Client: The target is a DUF4440 domain-containing protein from Bacteroidota: MKKLYNTLLFFCFSLGIITAQEKLSDINKSEILEVFNQQELAWNRGDIPAFMEGYWKSEDLAFSGSSGAVFGWEATKERYLKSYPDTTAMGKLTFEVIKLQQVKDGVAQMIGSFYLKRTIGDLSGYFTLVWRKFDGQWVIISDHTSSAN

The starting antibody Fv is: VH: DVQLQESGPSLVKPSQTLSLTCSVTGDSITSGEWSWIRKFPGNRLEYMGYVDSGGDTYYNPSLKSRISITRDTSKNQYYLDLNSVTTEDTATYYCANPTFGYWGQGTLVTVSA VL: DIVLTQSPATLSVTPGNSVSLSCRASQSVDFQLHWYQQKSHESPRLLIKFIMFLMSGIPSRFSGSGSGTDFTLSINSVETEDFGMYFCQQRDMLPYTFGGGTKLEIK

This is the structural model for those sequences.
């Protein structure tokens, strides 16, 4: 009787331990923003291969947008190369970061917008990015981008 | 290609309303936040407020109920009204969209009897 | 209101040398810290957004760093065209606020 109560009480306390989600550290924010800044710079010099270095080099990378979903780093790179075949199509990219928050240790969510200034017609939209830290390096593991009308 | 240009009086008497116009070309004021910012003698910058893409406004509480920001989307213009001015409202007034780094050239408004 | 304190108020430098300008916030401004340049008789010019994102057309000798409450604008090998006023701005909390500025001047 007394042993059973102590066991049940301990089990209930274990189930009741819910740790508060820690805020994304300033160091982690800075590291993510640095990777993202390098992507913007790479795009603006016409360097899609360098832009792709911000993405997870894995078959499990998820990219989705108005044309559907693509999985894998190589497939995502090919989609960018086909959609943006030259610097006229790429235009000049401006990112806005709206929100950057921790989902769990080593995983963050970014909400933002993009603007492409192009002589052939401007593009803009919003994105949700999931970032994950692998071996000290932050990369995008999931990218959903929608176009504004 | 985006240009902002302030226009209005350069001299306003105390207790009157300061009224300025910002004319925008190269972009639509129905997109983004369109702000008024002023620079006092001595290089102090003050954010006054904005009108956003939906026509909603924000006003700096330091200006209390003296400020009004409005727009005319058919003219692609937005406006500043600052009521009951004093000599302390003497400043260079800028219209701006800070998100994209667009600023007008600024207009000096002197409040003096 | 969030107070941004810039130091030094005036920084004298010989062209070719490097400098760092400080901006300190009275509370965290997250990543919403931006840098402007203003030359005499000109409007402010946005140099850097979100701490470190260099605006198009700004020379790579400009860079930004920092986090939370402490931020730095660095200019590597200052050129004569860089002299003028530099302001930081926060856009984390309304009303948006500016620092008091740092004047960058020759010698």
């Amino acid at each position: 009787m007394k042993k059973l109560y102590n066991t049940l009480l301990f089990f209930c306390f274990s189930l009741g331990i819910i740790t508060a989600q820690e805020k994304l550290s300033d160091i982690n924010k800075s590291e993510i923003l640095e990777v993202f800044n390098q992507q913007e710079l790479a795009w603006n010099r016409g360097d899609i291969p360098a832009f792709m270095e911000g993405y997870w080099k894995s078959e499990d990378l998820a990219f989705s947008g108005s044309s559907g979903a693509v999985f894998g780093w190589e497939a995502t790179k090919e989609r960018y190369l086909k959609s943006y075949p030259d610097t006229t199509a790429m235009g000049k990219l401006t990112f806005e970061v709206i929100k950057l928050q921790q989902v769990k240790d080593g995983v963050a969510q970014m909400i933002g917008s993009f603007y492409l200034k192009r002589t052939i017609g401007d593009l803009s939209g919003y994105f949700t990015l999931v970032w994950r830290k692998f071996d000290g390096q932050w990369v995008i593991i999931s990218d959903h981008t929608s176009s504004a009308n | 290609d985006v240009q902002l240009q302030e226009s209005g009086p350069s001299l306003v008497k105390p207790s009157q309303t300061l009224s300025l116009t910002c004319s925008v070309t190269g972009d639509s004021i129905t997109s983004g936040e369109w702000s008024w910012i002023r620079k006092f003698p001595g290089n102090r910058l003050e954010y006054m407020g904005y009108v956003d893409s939906g026509g909603d406004t924000y006003y700096n509480p330091s200006l209390k109920s003296r400020i009004s920001i409005t727009r005319d989307t058919s003219k692609n213009q937005y406006y500043l009204d600052l009521n009951s001015v004093t000599t302390e409202d003497t400043a260079t007034y800028y219209c701006a969209n800070p998100t994209f780094g667009y600023w007008g050239q600024g207009t000096l408004v002197t409040v003096s009897a | 209101d969030i107070v941004l304190t810039q130091s030094p108020a005036t920084l004298s430098v010989t062209p070719g040398n490097s400098v760092s300008l400080s901006c300190r916030a009275s509370q965290s401004v997250d990543f919403q810290l931006h840098w402007y340049q203003q030359k005499s008789h000109e409007s402010p010019r946005l140099l850097i957004k979100f701490i470190m994102f260099l605006m198009s057309g700004i020379p790579s000798r400009f860079s930004g760093s920092g986090s939370g409450t402490d931020f730095t604008l660095s200019i590597n090998s200052v050129e004569t065209e860089d002299f003028g006023m530099y302001f930081c701005q926060q856009r984390d909390m309304l009303p948006y606020t500016f620092g008091g500025g740092t004047k960058l001047e020759i010698k």

Where do they meet?

Consultant: On a helix and neighboring strand of the target. With each chain numbered sequentially, VL F31, F50 and F53 cover a largely hydrophobic patch including target L33, F95, V97 and L100. VL D30 and K49 form salt bridges with target K29 and E96, respectively, and VH T99 also rests against E96. None of these antibodies has been made or assayed, so structures and outcomes alike are predictions.

Client: What happens with VL F to Y at position 31 together with F to G at position 53?

Consultant: The pair is predicted to be deleterious. In the baseline, F31 in CDR-L1 contacts target L33, V97, K99 and L100, while F53 in CDR-L2 meets target L33, F36, N37 and F95. The variant cannot be placed reliably. Burying a hydroxyl or removing a ring could each be costly, but their effects cannot be separated.

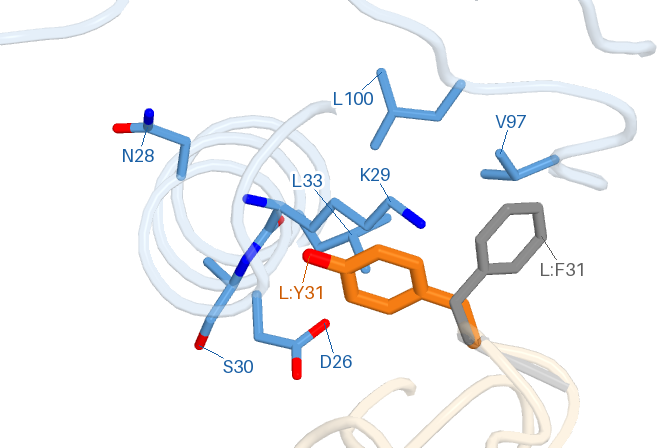
VL F (gray) to Y (orange) at position 31 is overlaid on the baseline pose, with target residues including L33, V97 and L100 in blue. The close-ups each come from a single predicted structure, whose polar contacts are dashed; the text counts only contacts that most of the models share.

Client: And VH F to R at position 100?

Consultant: That is predicted to be beneficial, and it becomes the baseline. This CDR-H3 phenylalanine has no persistent contact, whereas arginine lies against target Y115, perhaps because its flat, charged end suits an aromatic ring. VH V2 and the VH G26 backbone now reach target K117, and VH D27 hydrogen-bonds to Y115. These gains apparently outweigh losing the VL K49 salt bridge to target E96 and the VL M52 backbone hydrogen bond to target N37.

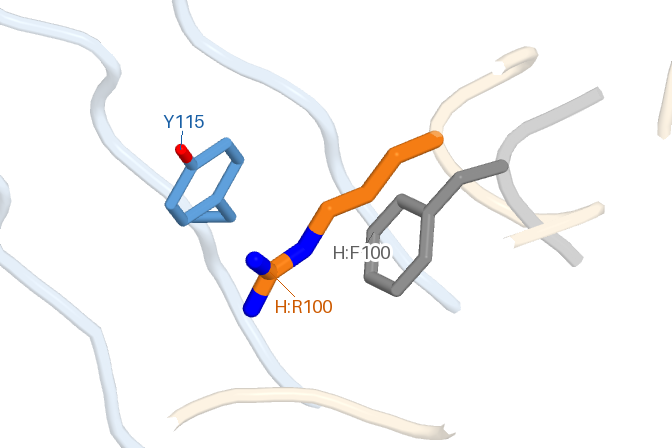
VH F to R at position 100 is shown with target Y115.

Client: What about VH E to S at position 33?

Consultant: The prediction is deleterious. Neither residue at this CDR-H1 position steadily touches the target, so the contacts offer no explanation.

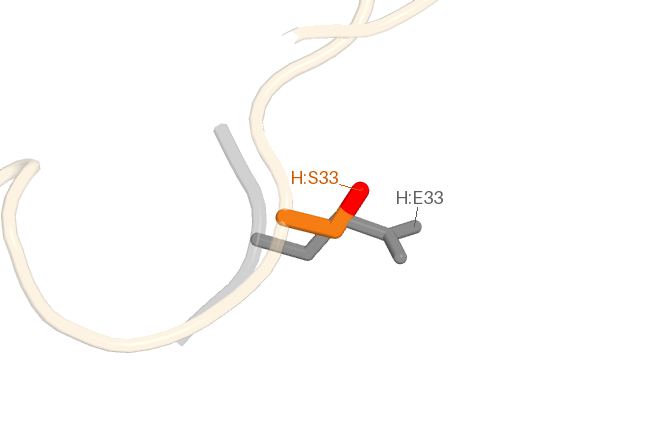
VH E to S at position 33 has no target residue near enough to draw.

Client: Suppose VH D to I at position 27 accompanies VL F to L at position 31?

Consultant: Together they are predicted to be strongly deleterious. Baseline VH D27, in CDR-H1, hydrogen-bonds to target Y115, though it sits near the like-charged D122. VL F31 covers target L33, V97 and L100. Isoleucine cannot make that side-chain bond and leucine offers less surface, but with no dependable pose and two substitutions, the cause stays uncertain.

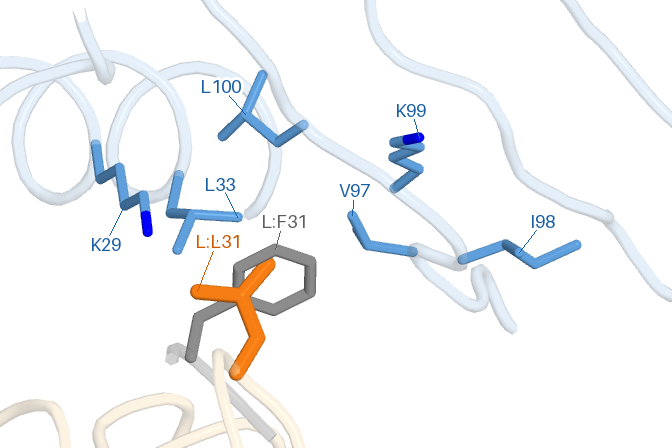
VL F to L at position 31 appears among target residues including L33, V97 and L100.

Client: How does VH S to T at position 31 fare?

Consultant: It is predicted to be neutral, so serine stays. The hydrogen bond from this CDR-H1 residue to target S124 gives way to a glancing contact, suggesting that the bond contributes little.

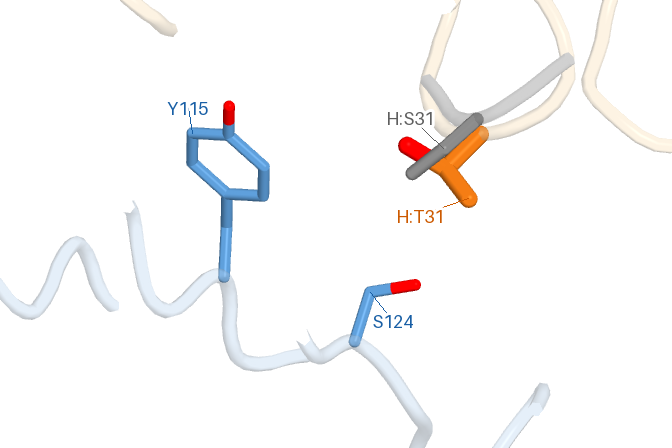
VH S to T at position 31 is shown with target Y115 and S124.

Client: And VH S to A at position 31, with VL R to Y at position 91?

Consultant: This variant is predicted to be deleterious. Alanine loses the bond to target S124, while in CDR-L3 both arginine and tyrosine only graze target E96. Removing a positive charge near that glutamate might matter, but neither substitution is isolated.

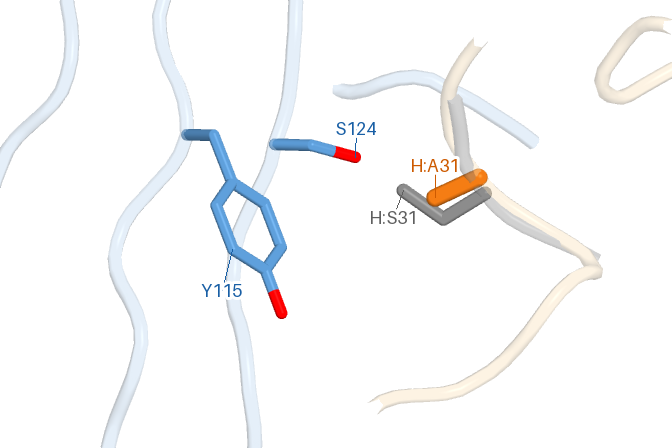
VH S to A at position 31 appears beside target Y115 and S124.

Client: What of VH D to S at position 56?

Consultant: A neutral effect is predicted, and the baseline stands. Neither CDR-H2 residue holds a target contact. Elsewhere, the bond from VH S31 to target S124 disappears without evident cost.

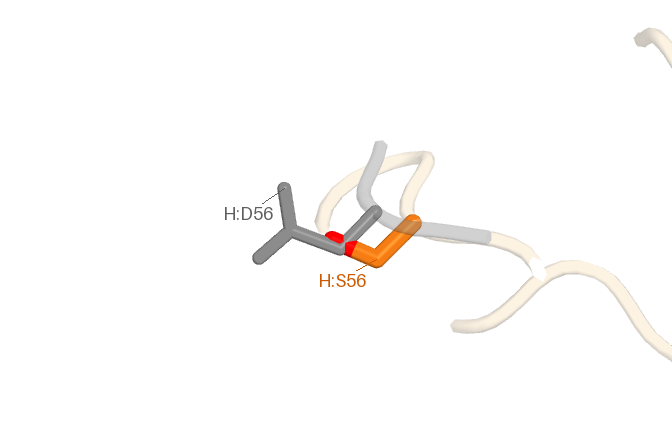
VH D to S at position 56 is shown with no target residue in range.

Client: How about VH Y to F at position 102 plus VL K to R at position 49?

Consultant: The combination is predicted to be neutral and is not kept. In the VL framework, arginine preserves lysine's current salt bridge to target E40 and hydrogen bond to the target F95 backbone. In CDR-H3, phenylalanine gives up tyrosine's faint contacts with target Y115 and K117, and VH V2 also leaves K117.

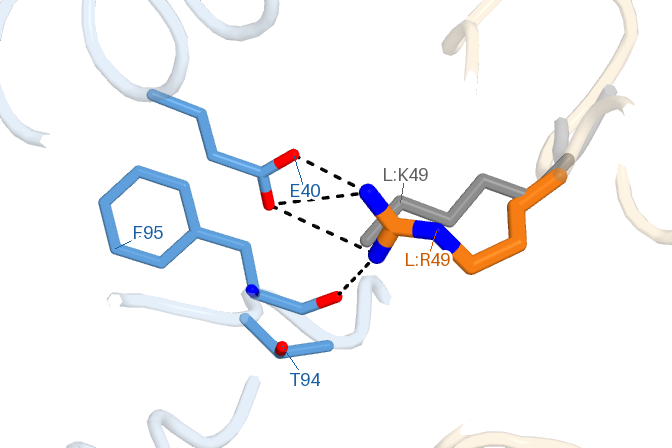
VL K to R at position 49 is shown with target E40, T94 and F95.

Client: What does VL F to R at position 50 do?

Consultant: It is predicted to be beneficial and joins the baseline. Both side chains at this CDR-L2 position rest on target V97, and VH V2 loses its contact with target K117, so contacts alone don't explain the gain. Positive charge may suit the nearby target E40 and E96, although no new salt bridge appears.

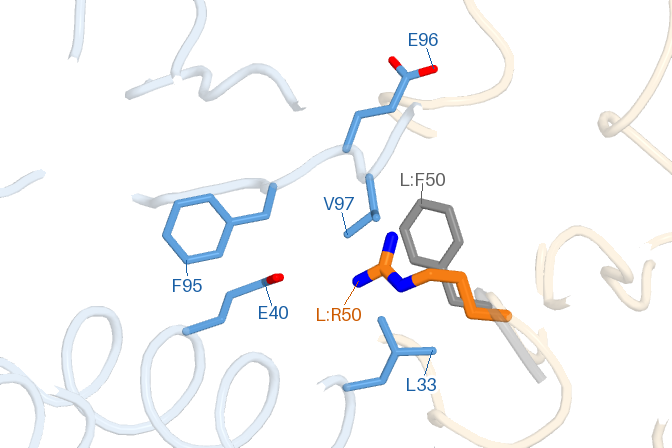
VL F to R at position 50 appears with target residues including E40, E96 and V97.

Client: And VH R to K at position 100?

Consultant: That is predicted to be strongly deleterious. Lysine still meets target Y115, and VL D30 even escapes the like charge of target D26, so the size of the loss is unexplained. Since phenylalanine also does worse here, arginine's combination of flatness and charge may be what counts.

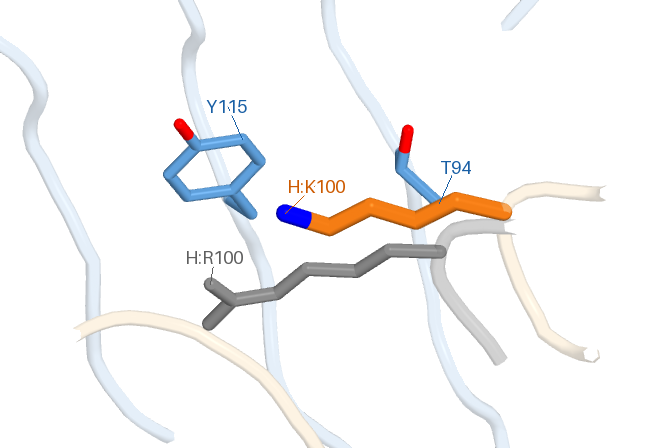
VH R to K at position 100 is shown with target T94 and Y115.

Client: What about VH T to K at position 99?

Consultant: The predicted effect is neutral, so it is not adopted. Lysine keeps this CDR-H3 position against target E96 and adds a salt bridge. The cost of stripping water from the charges may cancel their attraction.

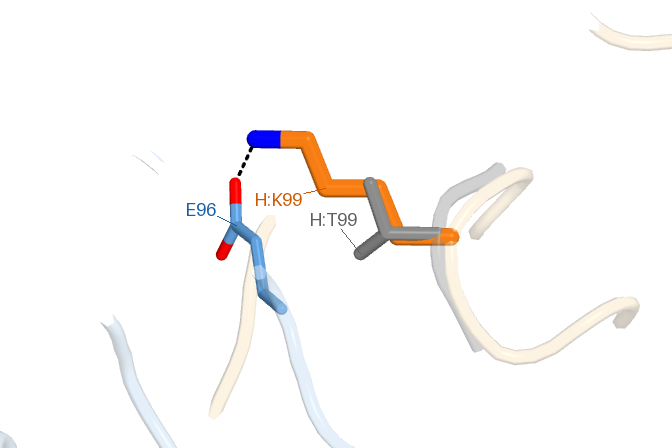
VH T to K at position 99 appears beside target E96.

Client: Suppose VH takes P to L at position 98 and T to V at position 99?

Consultant: The pair is predicted to be beneficial, and both carry forward. Neither residue at position 98 steadily contacts the target, valine lies against target E96 as threonine does, and VH S31 loses its bond to target S124. Replacing proline might relax CDR-H3, or valine might fit better, but neither can be credited alone.

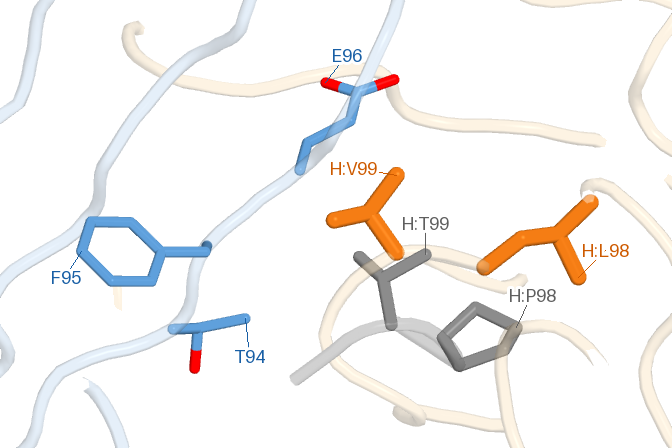
VH P to L at position 98 and T to V at position 99 are shown with target T94, F95 and E96.

Client: How does VL Y to L at position 96 compare?

Consultant: It is predicted to be neutral, leaving the baseline unchanged. That fits a CDR-L3 position where neither side chain consistently engages the target.

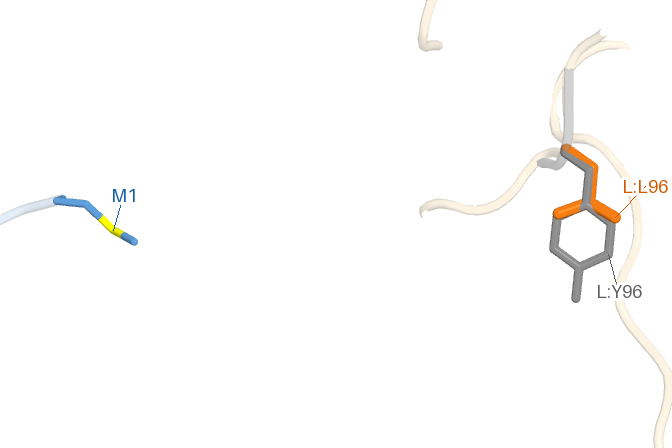
VL Y to L at position 96 is shown with target M1.

Client: And VH V to G at position 99?

Consultant: This substitution is predicted to be deleterious. Valine sits against target E96, while glycine only brushes T94 and E96. Threonine, lysine and valine all maintain that packing, so having a side chain probably helps fill the space or steady the loop.

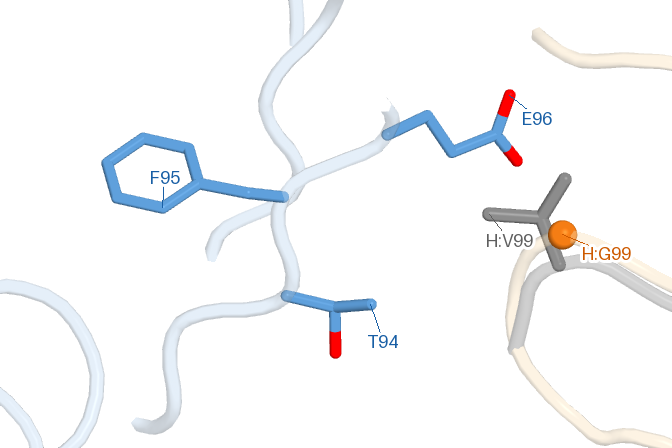
VH V to G at position 99 appears with target T94, F95 and E96.

Client: Which design comes out best overall?

Consultant: The one combining VH P to L at position 98, T to V at position 99 and F to R at position 100 with VL F to R at position 50. It is predicted to be far better than the start, with moderate confidence in its modelled interface: VH: DVQLQESGPSLVKPSQTLSLTCSVTGDSITSGEWSWIRKFPGNRLEYMGYVDSGGDTYYNPSLKSRISITRDTSKNQYYLDLNSVTTEDTATYYCANLVRGYWGQGTLVTVSA VL: DIVLTQSPATLSVTPGNSVSLSCRASQSVDFQLHWYQQKSHESPRLLIKRIMFLMSGIPSRFSGSGSGTDFTLSINSVETEDFGMYFCQQRDMLPYTFGGGTKLEIK

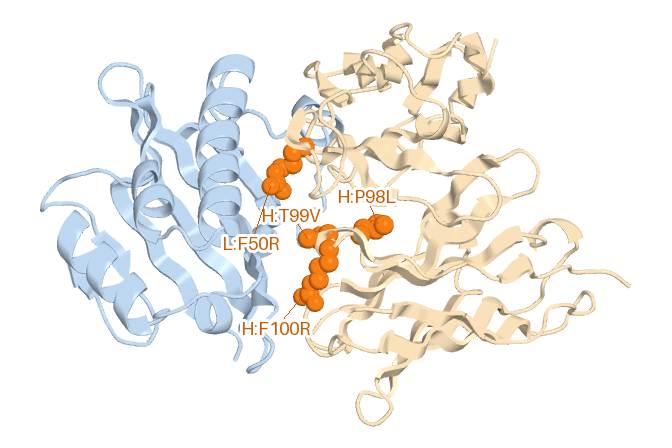
The final complex shows the target in pale blue, the binder in pale orange and the substituted side chains as orange spheres.

Client: So what does this target want from a binder?

Consultant: The predictions favor keeping phenylalanines at VL 31 and 53 around target L33, though that evidence comes from paired substitutions. They favor arginine at VH 100 against target Y115, arginine at VL 50 over target V97, and either lysine or arginine at VL 49 beside target E40. VH L98 with V99 suits the loop facing target E96, while VH G26 and D27 supply hydrogen bonds to target K117 and Y115.

They disfavor lysine at VH 100 especially, as well as glycine at VH 99, serine at VH 33, and VH A31 paired with VL Y91. An added salt bridge does not by itself ensure better predicted binding.